# Design review: a minibinder against a *Paenibacillus* phosphopantetheine-binding protein

Target, a phosphopantetheine-binding protein from *Paenibacillus*: MDKEMEIQVSIQEAIINLIGKSVNEQVDWNDPELFAKLDIDSATMIEFLLYLEEKLDISIRVEDMAPEDFINMRTLTECLLRLES

Starting binder, 63 residues: SEEEERRIFIRVFREAKEVIKEVRRGNDEAIEAFESFLKELFSPEAQEIAELFIEKLRKLKKR

The two are predicted to dock like this:
């Protein structure tokens, strides 16, 4: 499986698992306001990133991330690819 | 300020990583250690983030 695709699938699964009841599971993954519309609190965001770390077996250094990385699935995937390399 | 919130988020994230690992290994007492760590922080922002995250951790423990 392509690493980019693996990251994208992991992001989708993480979002579904964390917000499945609060978002009728109709998610536009590349919505330019995706993360804003999900209204994720800080604790859920931490859990989300930890889920990705474990599933993808990578180390996420949040100090190297910016708010612009959390727009939607596409922007976060690009960020994680940069952090991994 | 946004810079302080970011620094607090980073500190909490790093400590939370260890807590999650310990809870998954069956060490439920790691949640209490995390609470002690958060009480040593003197920022209201850190306490708000911590309280929300502790609630999420307790839901994980239930499994």

The site was mostly helical, centred on the target's Ser42 to Glu54 and extending to Asn17, Leu18 and the stretch from Ser59 to Met65. It mixed hydrophobic side chains (Met45, Ile46, Leu49, Leu50, Val62) with acidic ones (Glu47, Glu53, Glu54, Glu63, Asp64).

All structures and binding effects described here were computed, not measured. Each variant was compared with the reference, meaning the best design up to that point. The first reference was the starting binder, which could not be placed reliably on the target. Replacements always refer to binder residues.

## 1. p.Ile20Leu

In the predictions, p.Ile20Leu appeared neutral for binding. This helix 1 replacement moved a side-chain branch while preserving size and hydrophobicity. Neither design had a dependable pose, and the starting binder remained the reference.

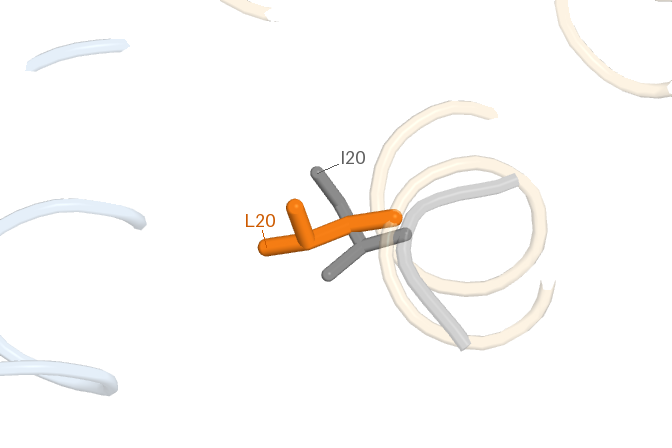
p.Ile20Leu, with the old binder laid onto the new pose, the old side chain gray and the new one orange; target residues, blue in these close-ups, are too distant to appear. In every panel, a dashed line is a polar contact in that particular model; a bond that most other predictions lack is treated as absent in the text.

## 2. p.Phe9Leu and p.Arg24Glu

Incorporating p.Phe9Leu and p.Arg24Glu was predicted to reduce affinity, and both were dropped. The pair removed an aromatic ring and reversed a charge on helix 1. Added negative charge might have suited an acidic site poorly, but there was no reliable pose to support that inference.

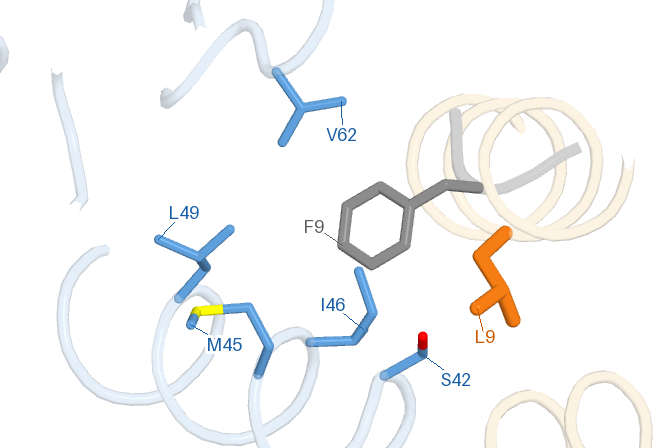
p.Phe9Leu beside the target's Ser42, Met45, Ile46, Leu49 and Val62.

## 3. p.Lys56Ile

The p.Lys56Ile variant looked like a worse predicted binder than the reference and was set aside. A flexible, positive side chain on helix 3 became a branched hydrophobic one. The lost charge may have mattered, although the binding geometry remained uncertain.

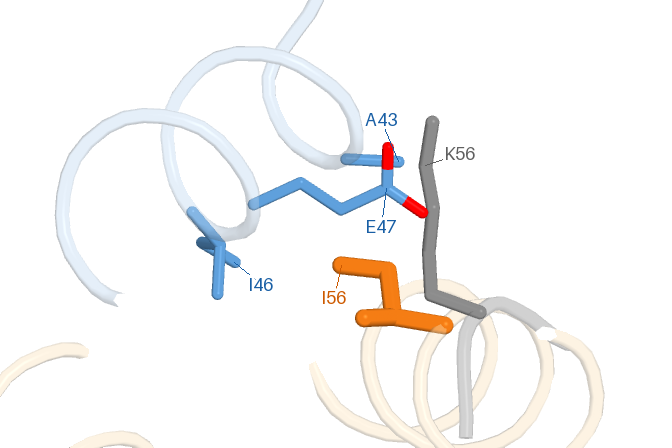
p.Lys56Ile near the target's Ala43, Ile46 and Glu47, with the old binder laid onto the new pose.

## 4. p.Phe13Val

As modelled, p.Phe13Val appeared to compromise binding and was not kept. Valine offered much less hydrophobic surface than phenylalanine and generally favors helices less. With neither design convincingly docked, no specific helix 1 contact could be blamed.

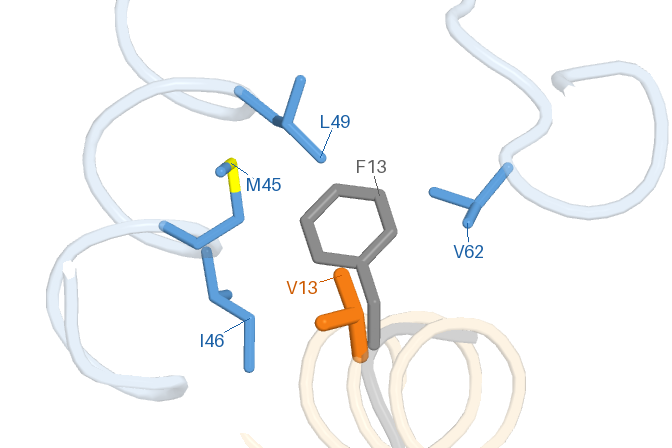
p.Phe13Val near the target's Met45, Ile46, Leu49 and Val62, with the old binder laid onto the new pose.

## 5. p.Arg6Gln

Incorporating p.Arg6Gln was expected to leave affinity about the same. Glutamine removed a positive charge early in helix 1 but could still form hydrogen bonds. The pose stayed unresolved, and the reference was unchanged.

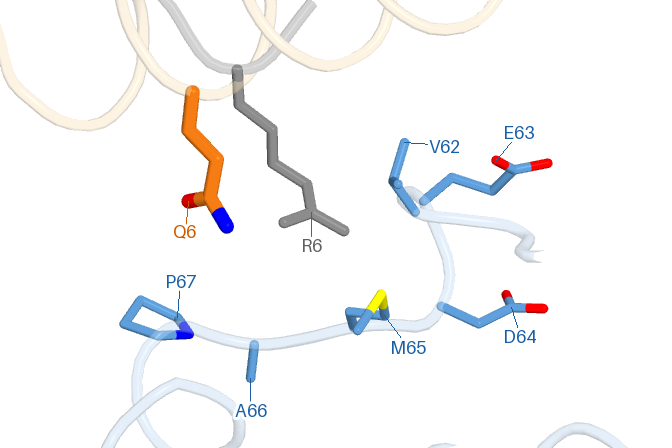
p.Arg6Gln beside the target's Val62 to Pro67.

## 6. p.Lys17Arg and p.Phe53Ile

The variant with p.Lys17Arg and p.Phe53Ile looked like a better predicted binder and became the reference. A well-defined pose emerged. On helix 1, Arg17 lay against the target's Leu50 and formed a salt bridge with Glu53. On helix 3, Ile53 rested on the target's Ala43 and Ile46.

Arginine's broad charged group may have reached the carboxylate more readily, and isoleucine may have fitted the target helix better than a bulky ring. Neither replacement was tested alone, so the gain belonged to the pair.

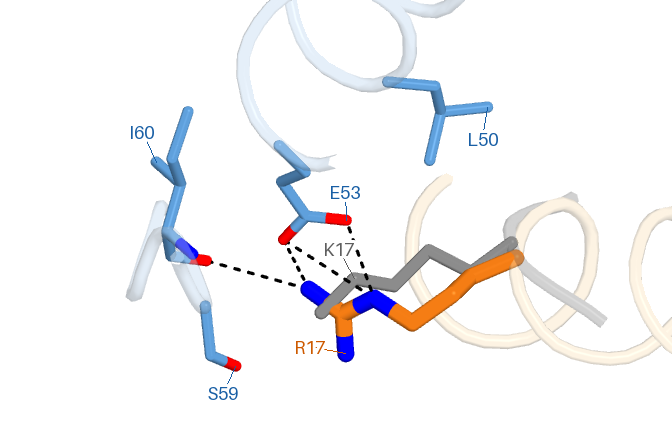
p.Lys17Arg with the target's Leu50, Glu53, Ser59 and Ile60.

## 7. p.Phe9Leu and p.Leu52Val

In the predictions, p.Phe9Leu with p.Leu52Val appeared to weaken binding, and the pair was discarded. In the reference, Phe9 sat among the target's Ser42, Met45, Ile46 and Leu49, while Leu52 on helix 3 touched Ala43. The variant had no reliable pose. Both side chains had shrunk, so either could have loosened the packing.

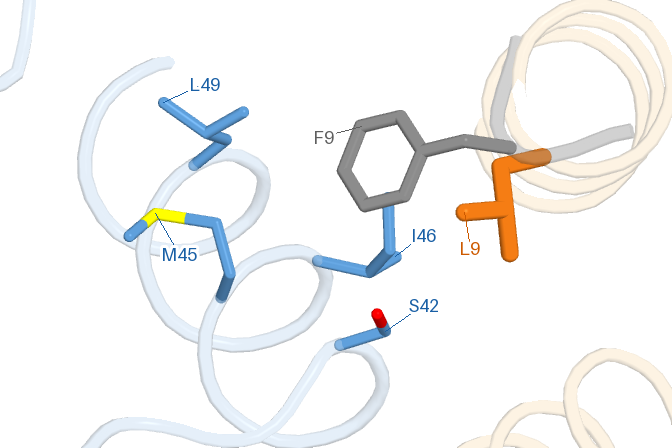
p.Phe9Leu with the target's Ser42, Met45, Ile46 and Leu49.

## 8. p.Phe9Tyr

Incorporating p.Phe9Tyr was predicted to reduce affinity, so Phe9 stayed. Adding just a hydroxyl to the ring was enough to leave the pose uncertain. The largely nonpolar patch formed by the target's Met45, Ile46 and Leu49 probably offered that group too little room or no good hydrogen-bond partner.

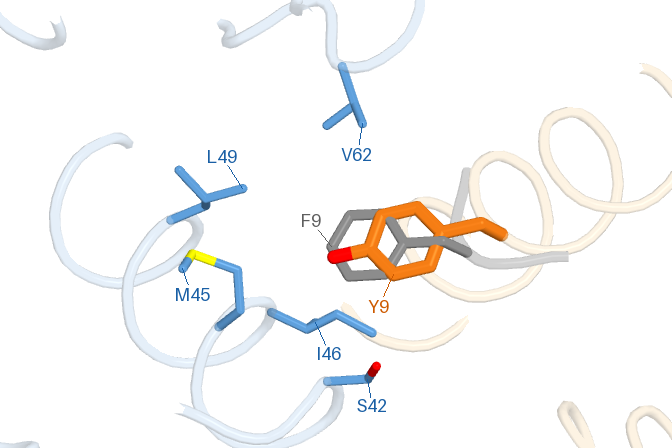
p.Phe9Tyr with the target's Ser42, Met45, Ile46, Leu49 and Val62.

## 9. p.Glu45His

The p.Glu45His variant looked neither better nor worse than the reference in predicted binding and was not adopted. The binder's Glu45, in a loop, had no consistent target contact, whereas histidine formed a hydrogen bond with the target's Ser42. Meanwhile, Arg6 lost its packing against the target's Glu63, and Ile53 its contact with Ala43. These changes may have offset one another.

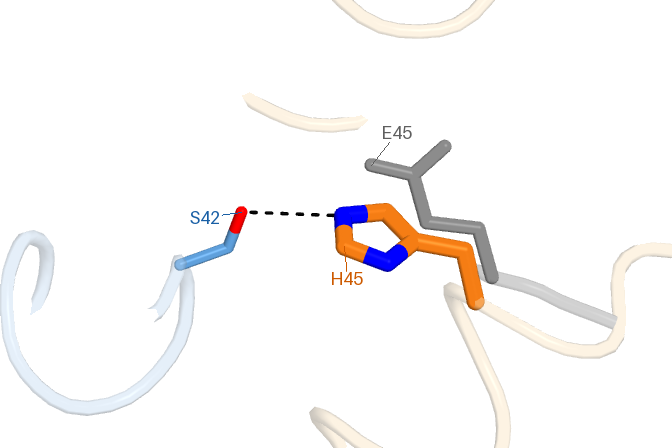
p.Glu45His beside the target's Ser42.

## 10. p.Phe9Leu and p.Ile49Ser

As modelled, p.Phe9Leu with p.Ile49Ser appeared to compromise binding, and neither was retained. Phe9 had covered the patch around the target's Met45, and Ile49 on helix 3 had leaned on Ser42. The variant could no longer be placed reliably, plausibly because it had lost hydrophobic bulk. Every variant containing Leu9 had fared worse, though always alongside another replacement.

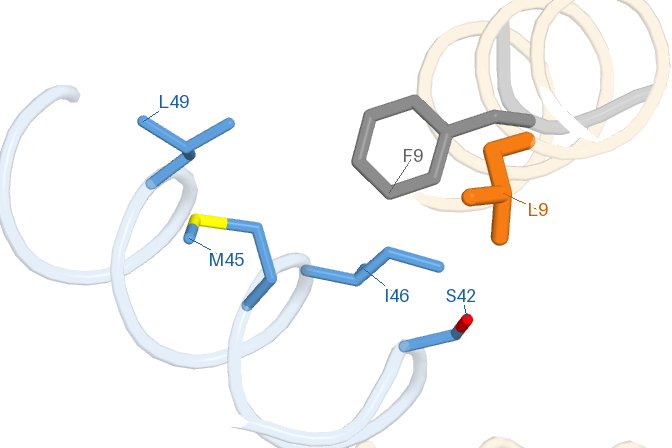
p.Phe9Leu near the target's Ser42, Met45, Ile46 and Leu49.

## 11. p.Ala16Lys and p.Ile49Ala

Incorporating p.Ala16Lys and p.Ile49Ala was predicted to reduce affinity sharply, and the reference stood. Ala16 on helix 1 had only grazed the target's Ile46 and Leu50, while Ile49 had met Ser42. No dependable pose survived. Lysine may have crowded a charge against hydrophobic residues, and alanine may have left a gap, but the effects could not be separated.

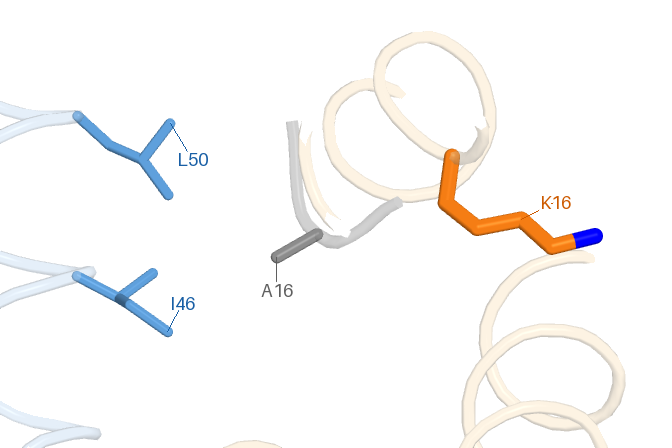
p.Ala16Lys near the target's Ile46 and Leu50, with the variant laid onto the earlier design's pose.

## 12. p.Phe13Ala

The p.Phe13Ala variant looked like a far worse predicted binder and was rejected. Phe13 had spanned the target's Ile46, Leu49, Leu50, Glu53 and Val62, and without its ring the pose became uncertain. Together with the earlier valine result, this suggested that the position needed a large side chain to fill the hydrophobic centre of the site.

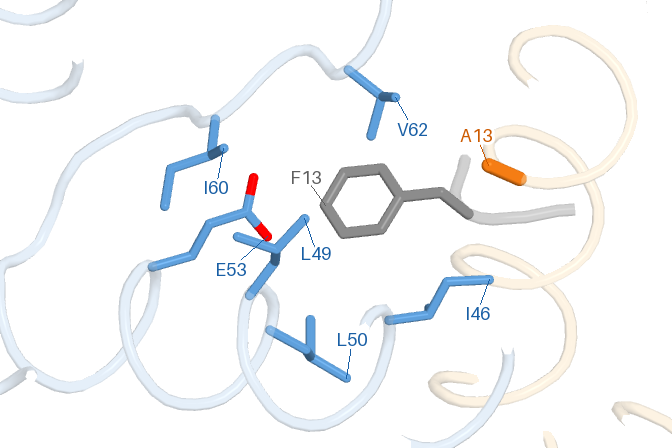
p.Phe13Ala with the target's Ile46, Leu49, Leu50, Glu53, Ile60 and Val62.

## 13. p.Ile49Leu

In the predictions, p.Ile49Leu appeared to boost binding, and it entered the reference. Isoleucine had touched only the target's Ser42, whereas leucine also reached Ala43 and Ile46. Elsewhere, the binder's Ile10 lost contact with Val62. Leucine's more distant branch point and greater helix preference may have helped, and preserving hydrophobic bulk was consistent with the poor showing of the serine and alanine variants.

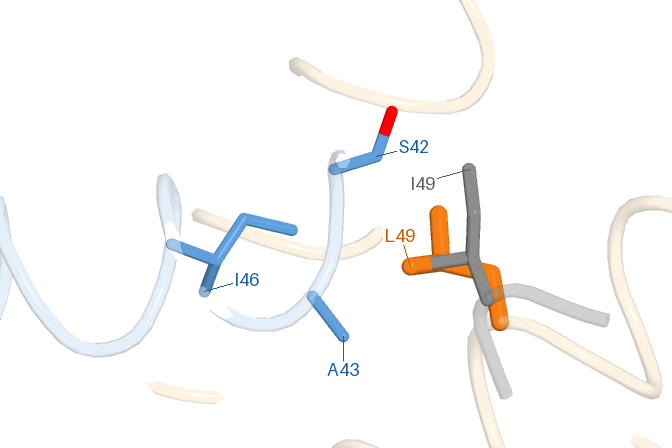
p.Ile49Leu with the target's Ser42, Ala43 and Ile46.

## 14. p.Phe13Ile and p.Lys56Tyr

Incorporating p.Phe13Ile and p.Lys56Tyr was expected to lower affinity greatly, and both were dropped. The variant lacked a trustworthy pose. It had given up the ring at the centre of the site and also Lys56, which lay against the target's Ala43 and Glu47 and formed a salt bridge with the latter. Either loss could have contributed, since both positions had already responded poorly to single replacements.

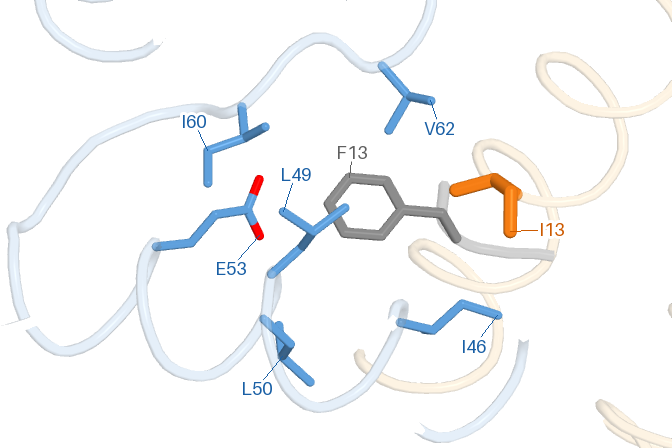
p.Phe13Ile with the target's Ile46, Leu49, Leu50, Glu53, Ile60 and Val62.

## 15. p.Lys61Ala

The p.Lys61Ala variant looked like a far better predicted binder and became the reference. Neither lysine nor alanine at this helix 3 position contacted the target consistently. However, the neighbouring Leu60 gained packing against the target's Leu50 and Ile10 regained Val62, while the binder's Leu49 lost Ile46. Alanine may have steadied the end of the helix, but the contacts did not clearly account for so large a gain.

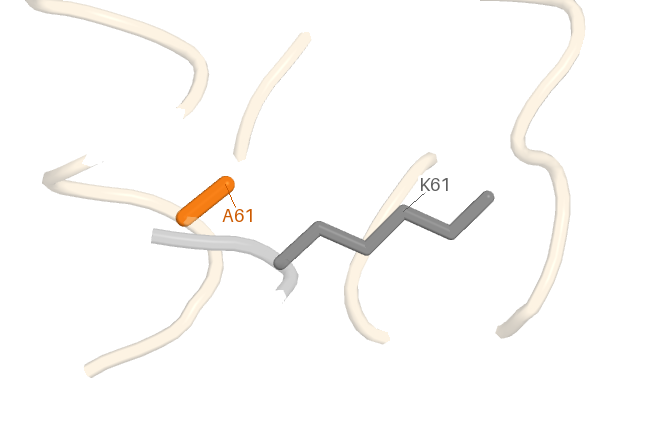
p.Lys61Ala, with no target residue close enough to be drawn.

## 16. p.Ile20Leu and p.Lys62Arg

As modelled, p.Ile20Leu with p.Lys62Arg appeared to strengthen binding, and both were carried forward. Position 20 shifted its packing from the target's Leu50 to Glu54. Position 62, on helix 3, had no lasting target contact before or after. Leu20 alone had been neutral in the starting binder, so its value may have depended on an established pose, or Arg62 may have helped indirectly.

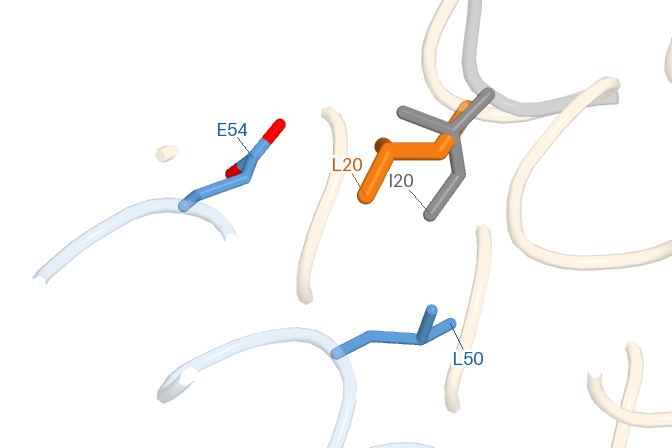
p.Ile20Leu with the target's Leu50 and Glu54.

## 17. p.Arg6Tyr and p.Lys56Ile

Incorporating p.Arg6Tyr and p.Lys56Ile was predicted to reduce affinity severely, and neither was kept. Arg6 had lain against the target's Glu63 and hydrogen-bonded to the backbone of Glu63 and Met65, whereas tyrosine bonded to the backbone of Val62 instead. Ile56 retained lysine's contacts with Ala43 and Glu47 but lost Thr44.

The binder's Leu49 picked up the target's Ser42, Ala43 and Ile46, but Leu60 came away from Leu50 and Tyr51. Removing two positive charges beside acidic residues, along with this shift in packing, probably outweighed the new contacts.

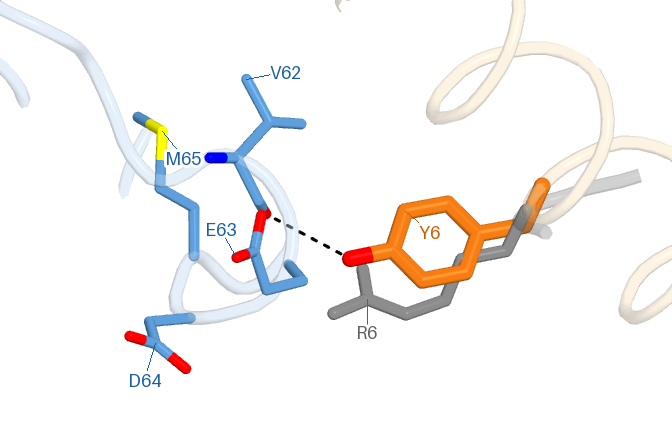
p.Arg6Tyr with the target's Val62, Glu63, Asp64 and Met65.

## The resulting design

The best design overall was variant 16: SEEEERRIFIRVFREAREVLKEVRRGNDEAIEAFESFLKELFSPEAQELAELIIEKLRKLARR

It carried p.Lys17Arg, p.Ile20Leu, p.Ile49Leu, p.Phe53Ile, p.Lys61Ala and p.Lys62Arg. Its predicted binding was far better than that of the starting binder, and its interface was modelled with confidence.

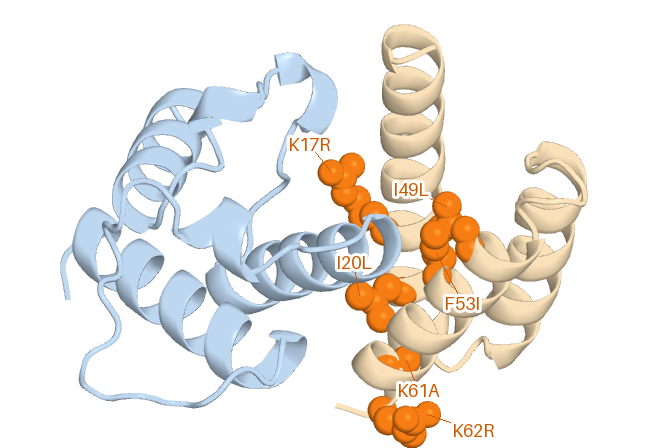
The whole final complex, with the target pale blue, the binder pale orange and the side chains that differ from the start as orange spheres.

## What this target wants from a binder

The predictions favored a hydrophobic centre on helix 1, with Phe9 and Phe13 covering the target's Met45, Ile46, Leu49, Leu50 and Val62, flanked by Ile10 and Val12. Helix 3 contributed aliphatic packing, with Ile53 against Ala43 and Ile46, and Leu60 against Glu47, Leu50 and Tyr51. Leucine was preferred at binder position 49 and alanine at 61, although neither held a steady target contact in the best design.

Around that centre, the models favored long, positive side chains facing the acidic rim. Arg14 paired with the target's Glu63, Arg17 with Glu53, and Arg24 with Glu54, which Leu20 also touched. Arg6 and Arg17 hydrogen-bonded to the target's backbone, and Lys56 lay along Ala43, Thr44 and Glu47.

The predictions most clearly disfavored shrinking Phe13, adding a hydroxyl to Phe9 and replacing Lys56 with a hydrophobic residue. On weaker evidence from paired replacements, they also argued against leucine at binder position 9, lysine at 16, an acid at 24, small side chains at 49 or 52, and tyrosine at 6.